User: Which surface does this minibinder cover on its target, a DUF1543 domain-containing protein from Cyanobacteriota?

Target: MSSALKLFLVVLGGRCSGCHVEQHDVRWVVGESIEATLPALRQEWIGLRRGLHIDSYRCIDRSDGYRIEVVEQPEQPANAADGPRLWFVNLGAYDPTTMAEQHAFGVIVARSSASAKARARQRWLQGQEQVHKDDLHRVEMDRALDDLLPIHGNGQWHLKLIADAQHDEAPEHPDWYGYWTI

Starting binder: GLKKDLRIRVRENPETGRYNVFVRIRVYDEDADDPDRYSPGDSKVHNIWADNATREQVERFIRSIREQVEQ

In silico complex, binder last:
Amino acid sequence: MSSALKLFLVVLGGRCSGCHVEQHDVRWVVGESIEATLPALRQEWIGLRRGLHIDSYRCIDRSDGYRIEVVEQPEQPANAADGPRLWFVNLGAYDPTTMAEQHAFGVIVARSSASAKARARQRWLQGQEQVHKDDLHRVEMDRALDDLLPIHGNGQWHLKLIADAQHDEAPEHPDWYGYWTI
Amino acid sequence: GLKKDLRIRVRENPETGRYNVFVRIRVYDEDADDPDRYSPGDSKVHNIWADNATREQVERFIRSIREQVEQ
């Protein structure tokens, strides 16, 4: 096999079971190509299978001065302990121009969740207010919307982060966006 | 076995009376030595949202998510 495994950040869309609203989900998955990830995306989708589609995807191969490689081997526990990690970050924000809550998400390389959150706020939330608790009506939960999770392997692969100070940060544009029914 | 942690945020847009809903579902294996190190797929977290929903749509969406989590 000559094709290298890649990490993808994928936005899915589709219908929820028993309701009339479009739902979306953001996933990270590994495959030799985006096409190779489709079985995993279908398996992990929790809404109706009919109408499931990709809205966008991006191959994650660099961030924050690091190249990011997928290694098809389990990570040794000792090797996991010390360095920078790739974090999935999802921040909620209030956009005063639309008067609506928005979410900014992506990946950040940092040594701690606090550092990842701080960098994401600076990078993604220009001119926006952090989400505040609103008057919630008939909803049981009103908690912080931020999510800061290290991206781990699944026992079959892990990420190798290689410092590469020669590269500027890549734009956080998707590699593809549209409507791809899968 | 696998367990799910569910968090839900609902925000009303006062100009339209419509709602945005954000849902985080974390799937973990309570029997694993370190449930944060492995997942049953490539991701242990769902970050699900629905935009511009009516109040009735929000209630149905939340009910649907809870039912899926409890299954």
């Amino acid at each position: 096999m000559s094709s290298a495994l890649k990490l993808f950040l994928v936005v899915l869309g589709g219908r929820c079971s028993g309701c009339h609203v479009e739902q979306h989900d953001v996933r990270w998955v590994v495959g030799e190509s985006i096409e190779a990830t489709l079985p995993a995306l279908r398996q992990e989708w929790i809404g109706l299978r009919r109408g499931l589609h990709i809205d966008s995807y991006r191959c994650i191969d660099r961030s924050d001065g690091y190249r990011i490689e997928v290694v098809e081997q389990p990570e040794q526990p000792a090797n996991a302990a010390d360095g920078p990690r790739l974090w999935f970050v999802n921040l909620g924000a209030y956009d005063p121009t639309t008067m609506a809550e928005q979410h900014a998400f992506g990946v950040i390389v940092a040594r701690s969740s606090a550092s990842a959150k701080a960098r994401a706020r600076q990078r993604w939330l220009q001119g926006q207010e952090q989400v505040h608790k609103d008057d919630l009506h008939r909803v049981e939960m009103d908690r912080a919307l931020d999510d800061l999770l290290p991206i781990h392997g699944n026992g079959q692969w892990h990420l190798k982060l290689i410092a590469d100070a020669q590269h500027d940060e890549a734009p956080e544009h998707p590699d593809w966006y549209g409507y791809w029914t899968i | 076995g696998l367990k799910k942690d569910l968090r839900i945020r609902v925000r009303e847009n006062p100009e339209t009376g419509r709602y945005n809903v954000f849902v985080r579902i974390r799937v973990y294996d309570e029997d694993a030595d370190d449930p944060d190190r492995y997942s049953p797929g490539d991701s242990k977290v769902h970050n699900i949202w629905a935009d511009n929903a009516t109040r009735e749509q929000v209630e149905r969406f939340i009910r649907s998510i809870r039912e899926q989590v409890e299954q």

Advisor: It covers the target's strand around His24 to Arg27, which pairs with the binder's third strand, and a neighbouring patch around the target's Leu145, Asp147 and Leu149. All structures and binding changes here are computed predictions, not experimental observations.

User: What do R24F, in the binder's second strand, and S39N, in a loop, do?

Advisor: Predicted affinity decreases sharply. Arg24 forms a salt bridge with the target's Asp147, while Ser39 has no steady contact. Phenylalanine cannot keep that bridge, which may contribute, but the variant has no reliable pose and neither mutation is tested alone.

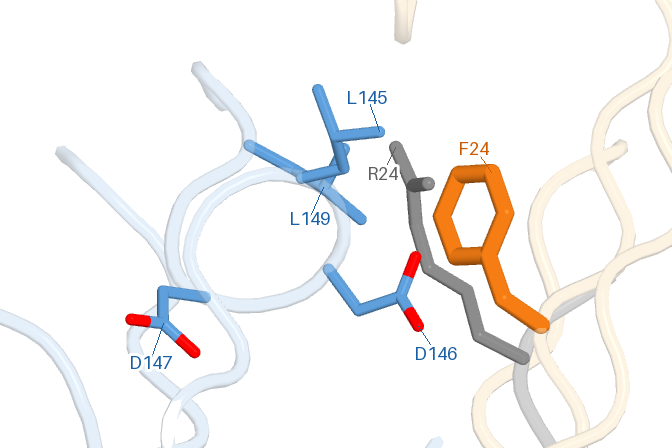
R24F near the target's Leu145, Asp146, Asp147 and Leu149, with the old side chain gray, the new one orange and target residues blue. In every panel, a dashed line is a polar contact in that particular model; only those that persist from model to model count as bonds in the text.

User: How about E12R, S43K and H46N together?

Advisor: The modelled interface deteriorates, and the binder's placement becomes uncertain. His46 hydrogen-bonds to and packs against the target's Asp25 and Arg27, which the smaller asparagine may do less well. Ser43 only grazes the target and Glu12 makes no lasting contact.

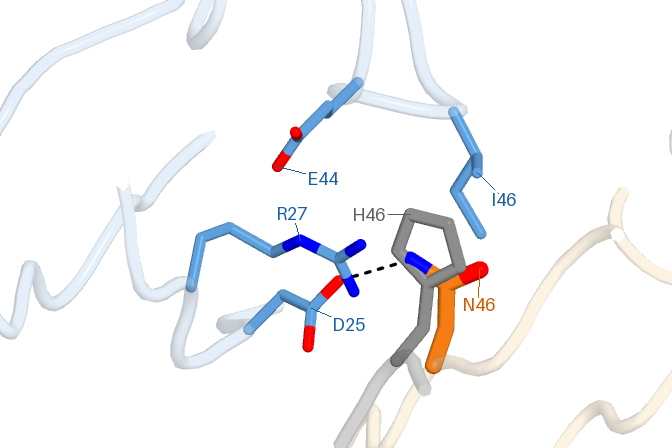
H46N with the target's Asp25, Arg27, Glu44 and Ile46.

User: And E59M, in the helix?

Advisor: It is expected to reduce affinity greatly, leaving no dependable pose. Glu59 has no steady partner on the target, so contacts do not explain this.

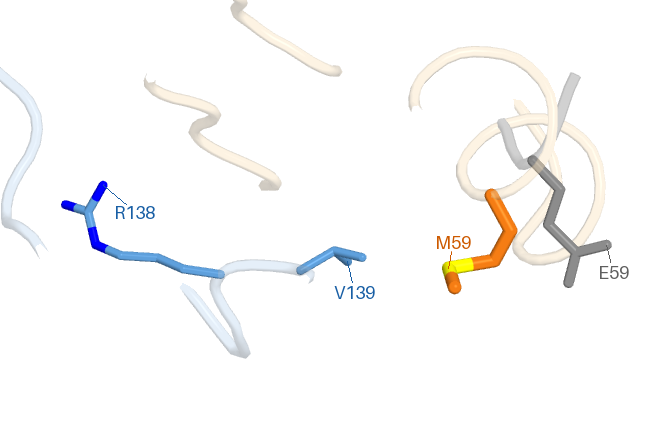
E59M near the target's Arg138 and Val139.

User: What about E12V, in the first strand?

Advisor: Predicted affinity decreases and the docking is unresolved. With no stable target contact to lose, the cause is unclear, though both designs replacing Glu12 fall behind.

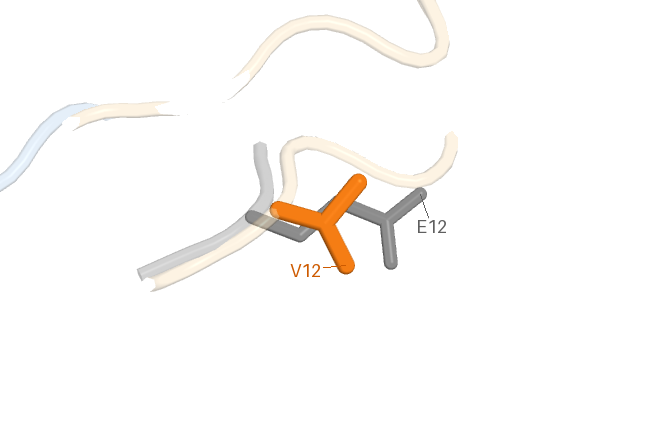
E12V, with no target residue close enough to be drawn.

User: What happens with Y38M and R66Y?

Advisor: The pair is expected to reduce affinity. The loop's Tyr38 rests on the target's Asn154, and the helix's Arg66 forms a salt bridge with its Glu140. Tyrosine cannot supply that charge, but no convincing complex emerges and the two effects cannot be separated.

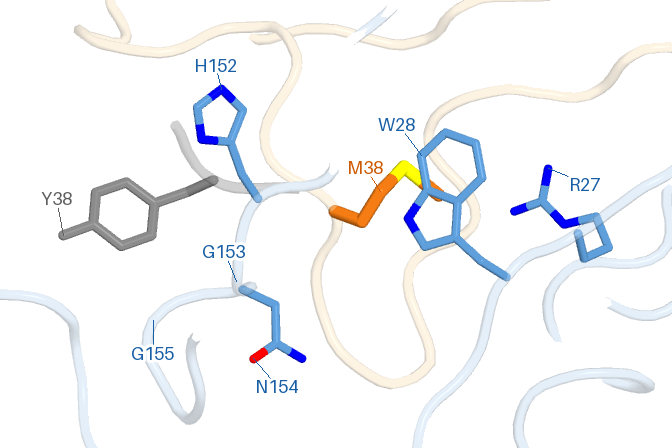
Y38M laid onto the earlier pose, near the target's His152, Gly153 and Asn154.

User: And I65F, in the helix?

Advisor: The modelled interface deteriorates badly. Ile65 just brushes the target's Ile46. A bulky ring might disturb the helix's packing, though there is no trustworthy pose to confirm it.

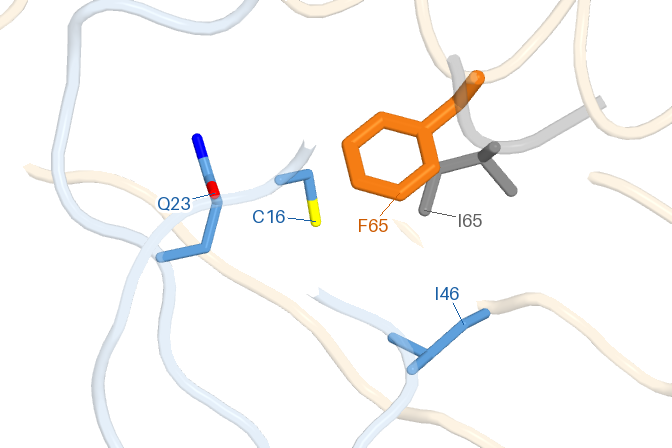
I65F with the target's Cys16, Gln23 and Ile46.

User: What does I8F do in the first strand?

Advisor: Predicted affinity decreases steeply, with no settled placement. Ile8 makes only glancing contact with the target's Met141 and Asp142, so the trouble could lie in the binder's own packing.

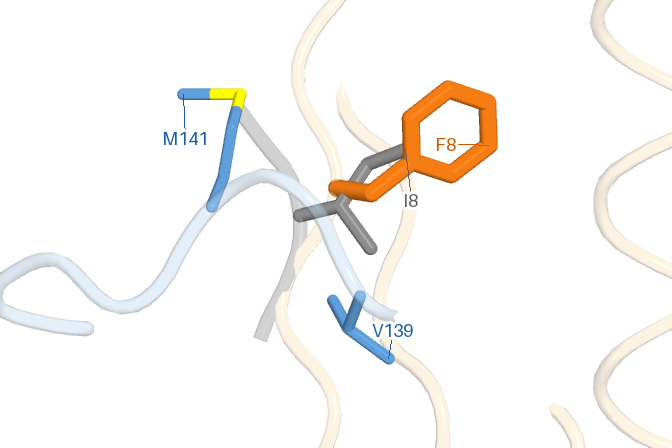
I8F laid onto the earlier pose, near the target's Val139 and Met141.

User: How does R55W, in the helix, fare?

Advisor: It is expected to reduce affinity. Neither side chain engages the target steadily. The binder's Trp49 gains packing on the target's His103, so the contacts leave the decline unexplained.

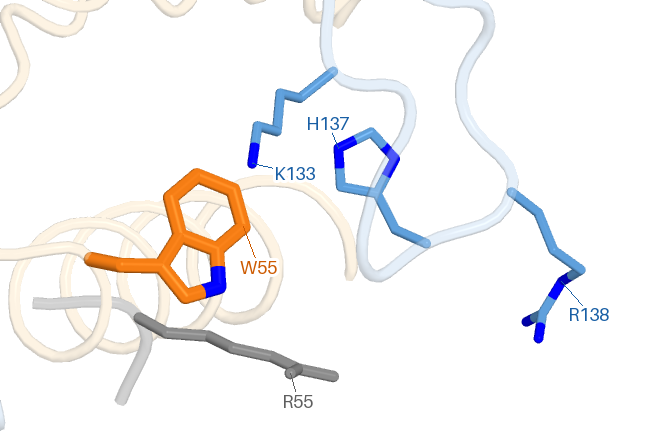
R55W near the target's Lys133, His137 and Arg138.

User: And R37Y, in the loop?

Advisor: The modelled interface deteriorates. Arg37 only skims the target's Glu75 and His152, and the tyrosine variant cannot be placed reliably. Losing a weak attraction to the glutamate is one possible cause.

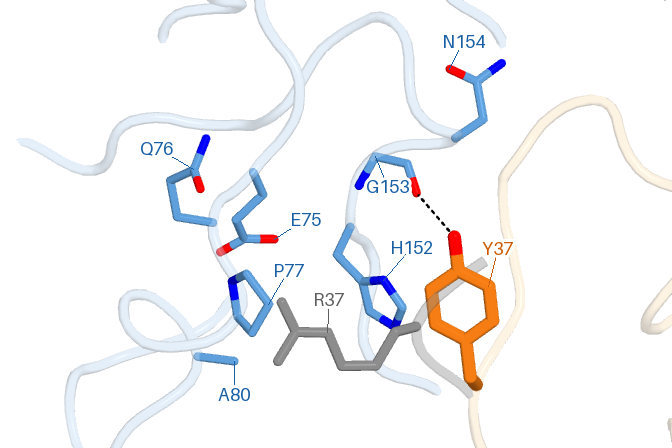
R37Y near the target's Glu75, His152 and Asn154.

User: What about V45P, just before the third strand?

Advisor: Predicted affinity increases, making this design the current lead. Like valine, proline hydrogen-bonds through its backbone to the target's Arg27 and packs on Leu149, but it also reaches Trp28. The pose shifts: the binder's Arg26 gains a salt bridge with the target's Asp147, while its Arg24 and Lys44 hydrogen-bond to the backbones of the target's Asp146 and Trp28, respectively. Proline's rigid, nonpolar ring plausibly steadies the loop against this hydrophobic patch.

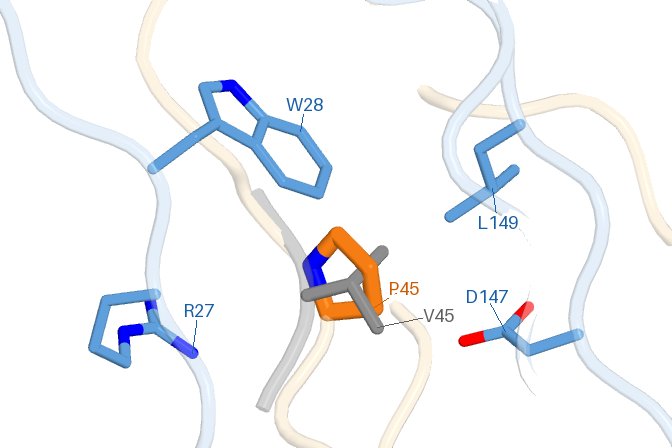
V45P with the target's Arg27, Trp28, Asp147 and Leu149.

User: Building on that, what do R7G, D51G and F61L do?

Advisor: They are expected to reduce affinity substantially, and no clear pose remains. Arg7 forms a salt bridge with the target's Asp142 and packs on Leu145. Phe61 covers the target's Cys16, Val21 and Gln23, while Asp51 hardly meets its Glu101. Smaller side chains probably sacrifice contact, and two glycines may loosen the strands.

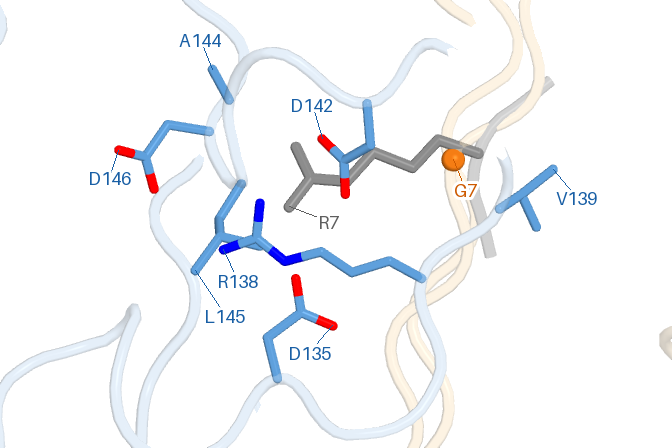
R7G laid onto the earlier pose, near the target's Asp142, Leu145 and Asp146.

User: And Y38P with Q68E?

Advisor: The modelled interface improves, and both carry forward. Tyr38 lies against the target's Leu149 and His152; Pro38 keeps His152 and exchanges Leu149 for Pro150. In the helix, Gln68 packs on the target's Ile46 and hydrogen-bonds to its backbone, whereas Glu68 only grazes its Ser17. The binder's Asp36 gains a backbone hydrogen bond to the target's Arg85. A stiffer loop may help, but neither mutation is isolated.

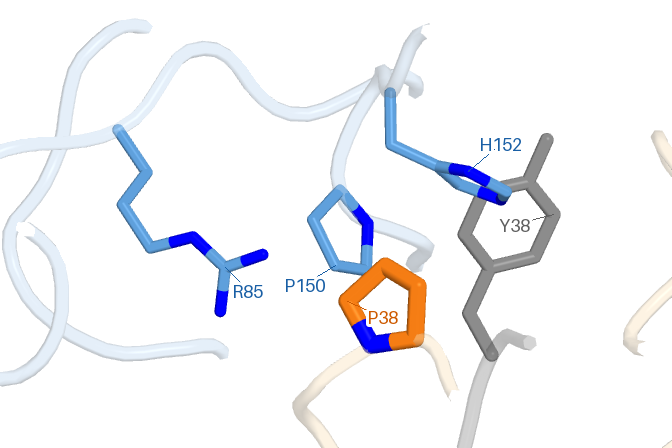
Y38P near the target's Arg85, Pro150 and His152, with the old binder laid onto the new pose.

User: What comes of R7E, R37A and A50P?

Advisor: Predicted affinity decreases markedly against the current lead, with no credible docking. Arg7 packs on the target's Leu145, and glutamate would bring negative charge to an acidic region. Ala50 scarcely contacts the target's Val21 and Glu22, but proline could distort the pairing strand. Any relief from removing Arg37, close to the target's like-charged Arg85, seems outweighed.

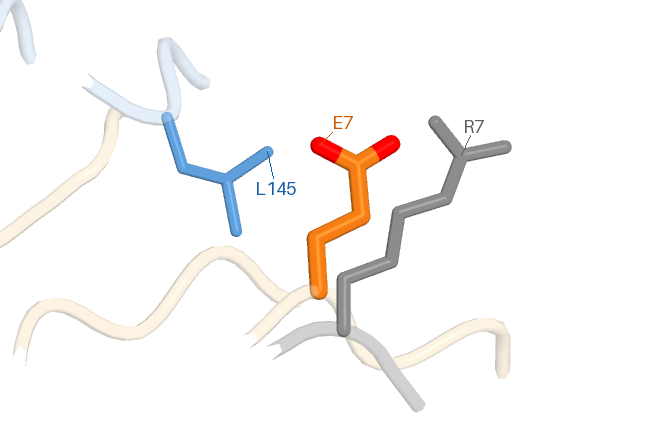
R7E laid onto the earlier pose, beside the target's Leu145.

User: How about K44P, A53L and R60Q?

Advisor: This combination is expected to enhance affinity and becomes the current lead. Lys44 forms a salt bridge with the target's Glu44 and hydrogen-bonds to Trp28's backbone, but sits near the positive Arg27. Pro44 gives up those bonds and that repulsion, keeps packing on Trp28 and hydrogen-bonds through its backbone to Arg27. Leu53 reaches the target's Val21, where alanine has no steady contact. Position 60 only brushes the target's Cys19 either way.

The pose shifts too. The binder's Asn47 gains a hydrogen bond to the backbone of the target's Val26, and His46 gains packing on the target's Glu44 but loses its bond to Arg27. The binder's Arg24 and Asp36 lose contacts with the target's Asp147 and Arg85, respectively. Less repulsion and added hydrophobic packing could both contribute.

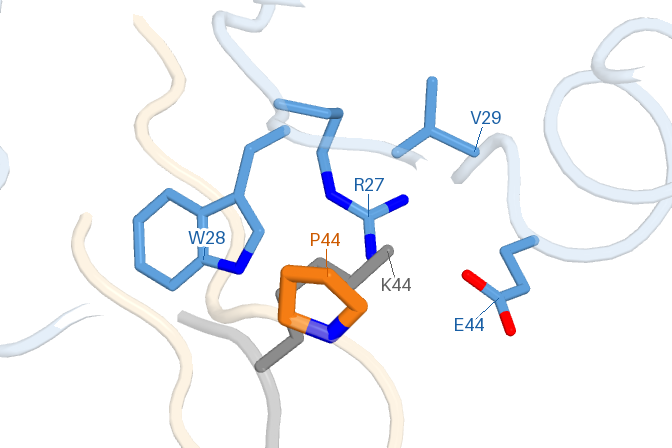
K44P with the target's Arg27, Trp28, Val29 and Glu44.

User: And H46Y, W49T and Q60V?

Advisor: The modelled interface deteriorates severely, leaving the pose undetermined. His46 hydrogen-bonds to the target's Asp25, and tyrosine may not fit there. Trp49 pairs its backbone with the target's His24 and covers Val26 and His103, a surface threonine is probably too small to span. Gln60 is peripheral. Their separate effects are unknown.

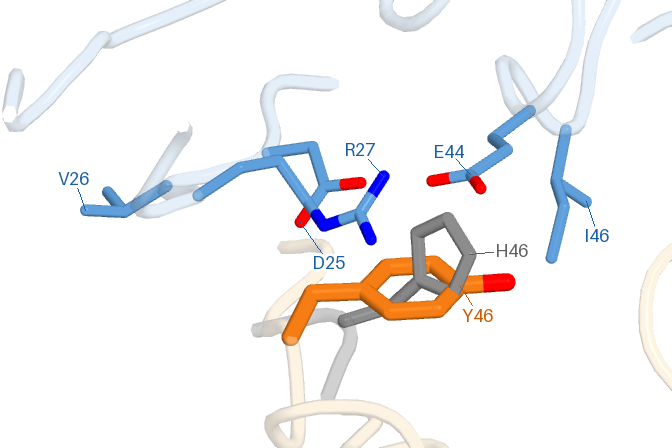
H46Y laid onto the earlier pose, near the target's Asp25, Arg27, Glu44 and Ile46.

User: Which design is best overall?

Advisor: The one carrying Y38P, K44P, V45P, A53L, R60Q and Q68E. Its predicted affinity is far above the start's, and its interface is confidently modelled.

Final binder: GLKKDLRIRVRENPETGRYNVFVRIRVYDEDADDPDRPSPGDSPPHNIWADNLTREQVEQFIRSIREEVEQ

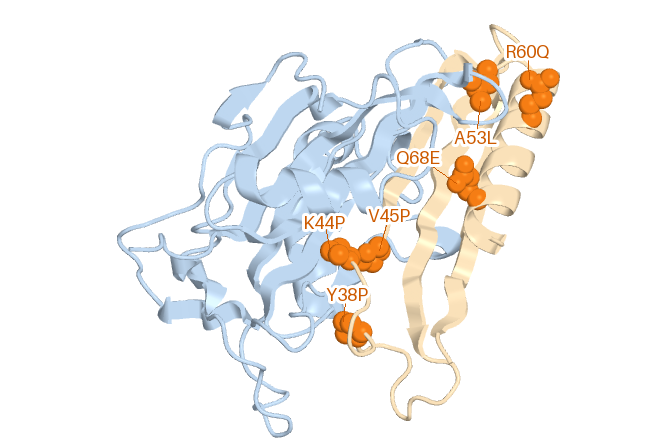
The whole final complex, with the target pale blue, the binder pale orange and side chains that differ from the start as orange spheres.

User: What does this target want from a binder?

Advisor: The predictions favor a binder strand, residues 46 to 49, paired with the target's His24 to Val26, with histidine at 46 bonding to the target's Asp25 and a large aromatic at 49. Just before it, they favor prolines at 44 and 45 against the target's Trp28, with 45 having the only isolated gain. Hydrophobic Leu53 and Phe61 cover the target's Val21, while arginines at 7 and 24 suit its acidic patch around Asp146.

They disfavor phenylalanine at binder positions 8 and 65, and designs that strip those arginines or shrink Trp49 or Phe61, though that evidence comes from combined mutations. Even positions without steady contacts call for care, since E12V, R55W and E59M each lower predicted affinity.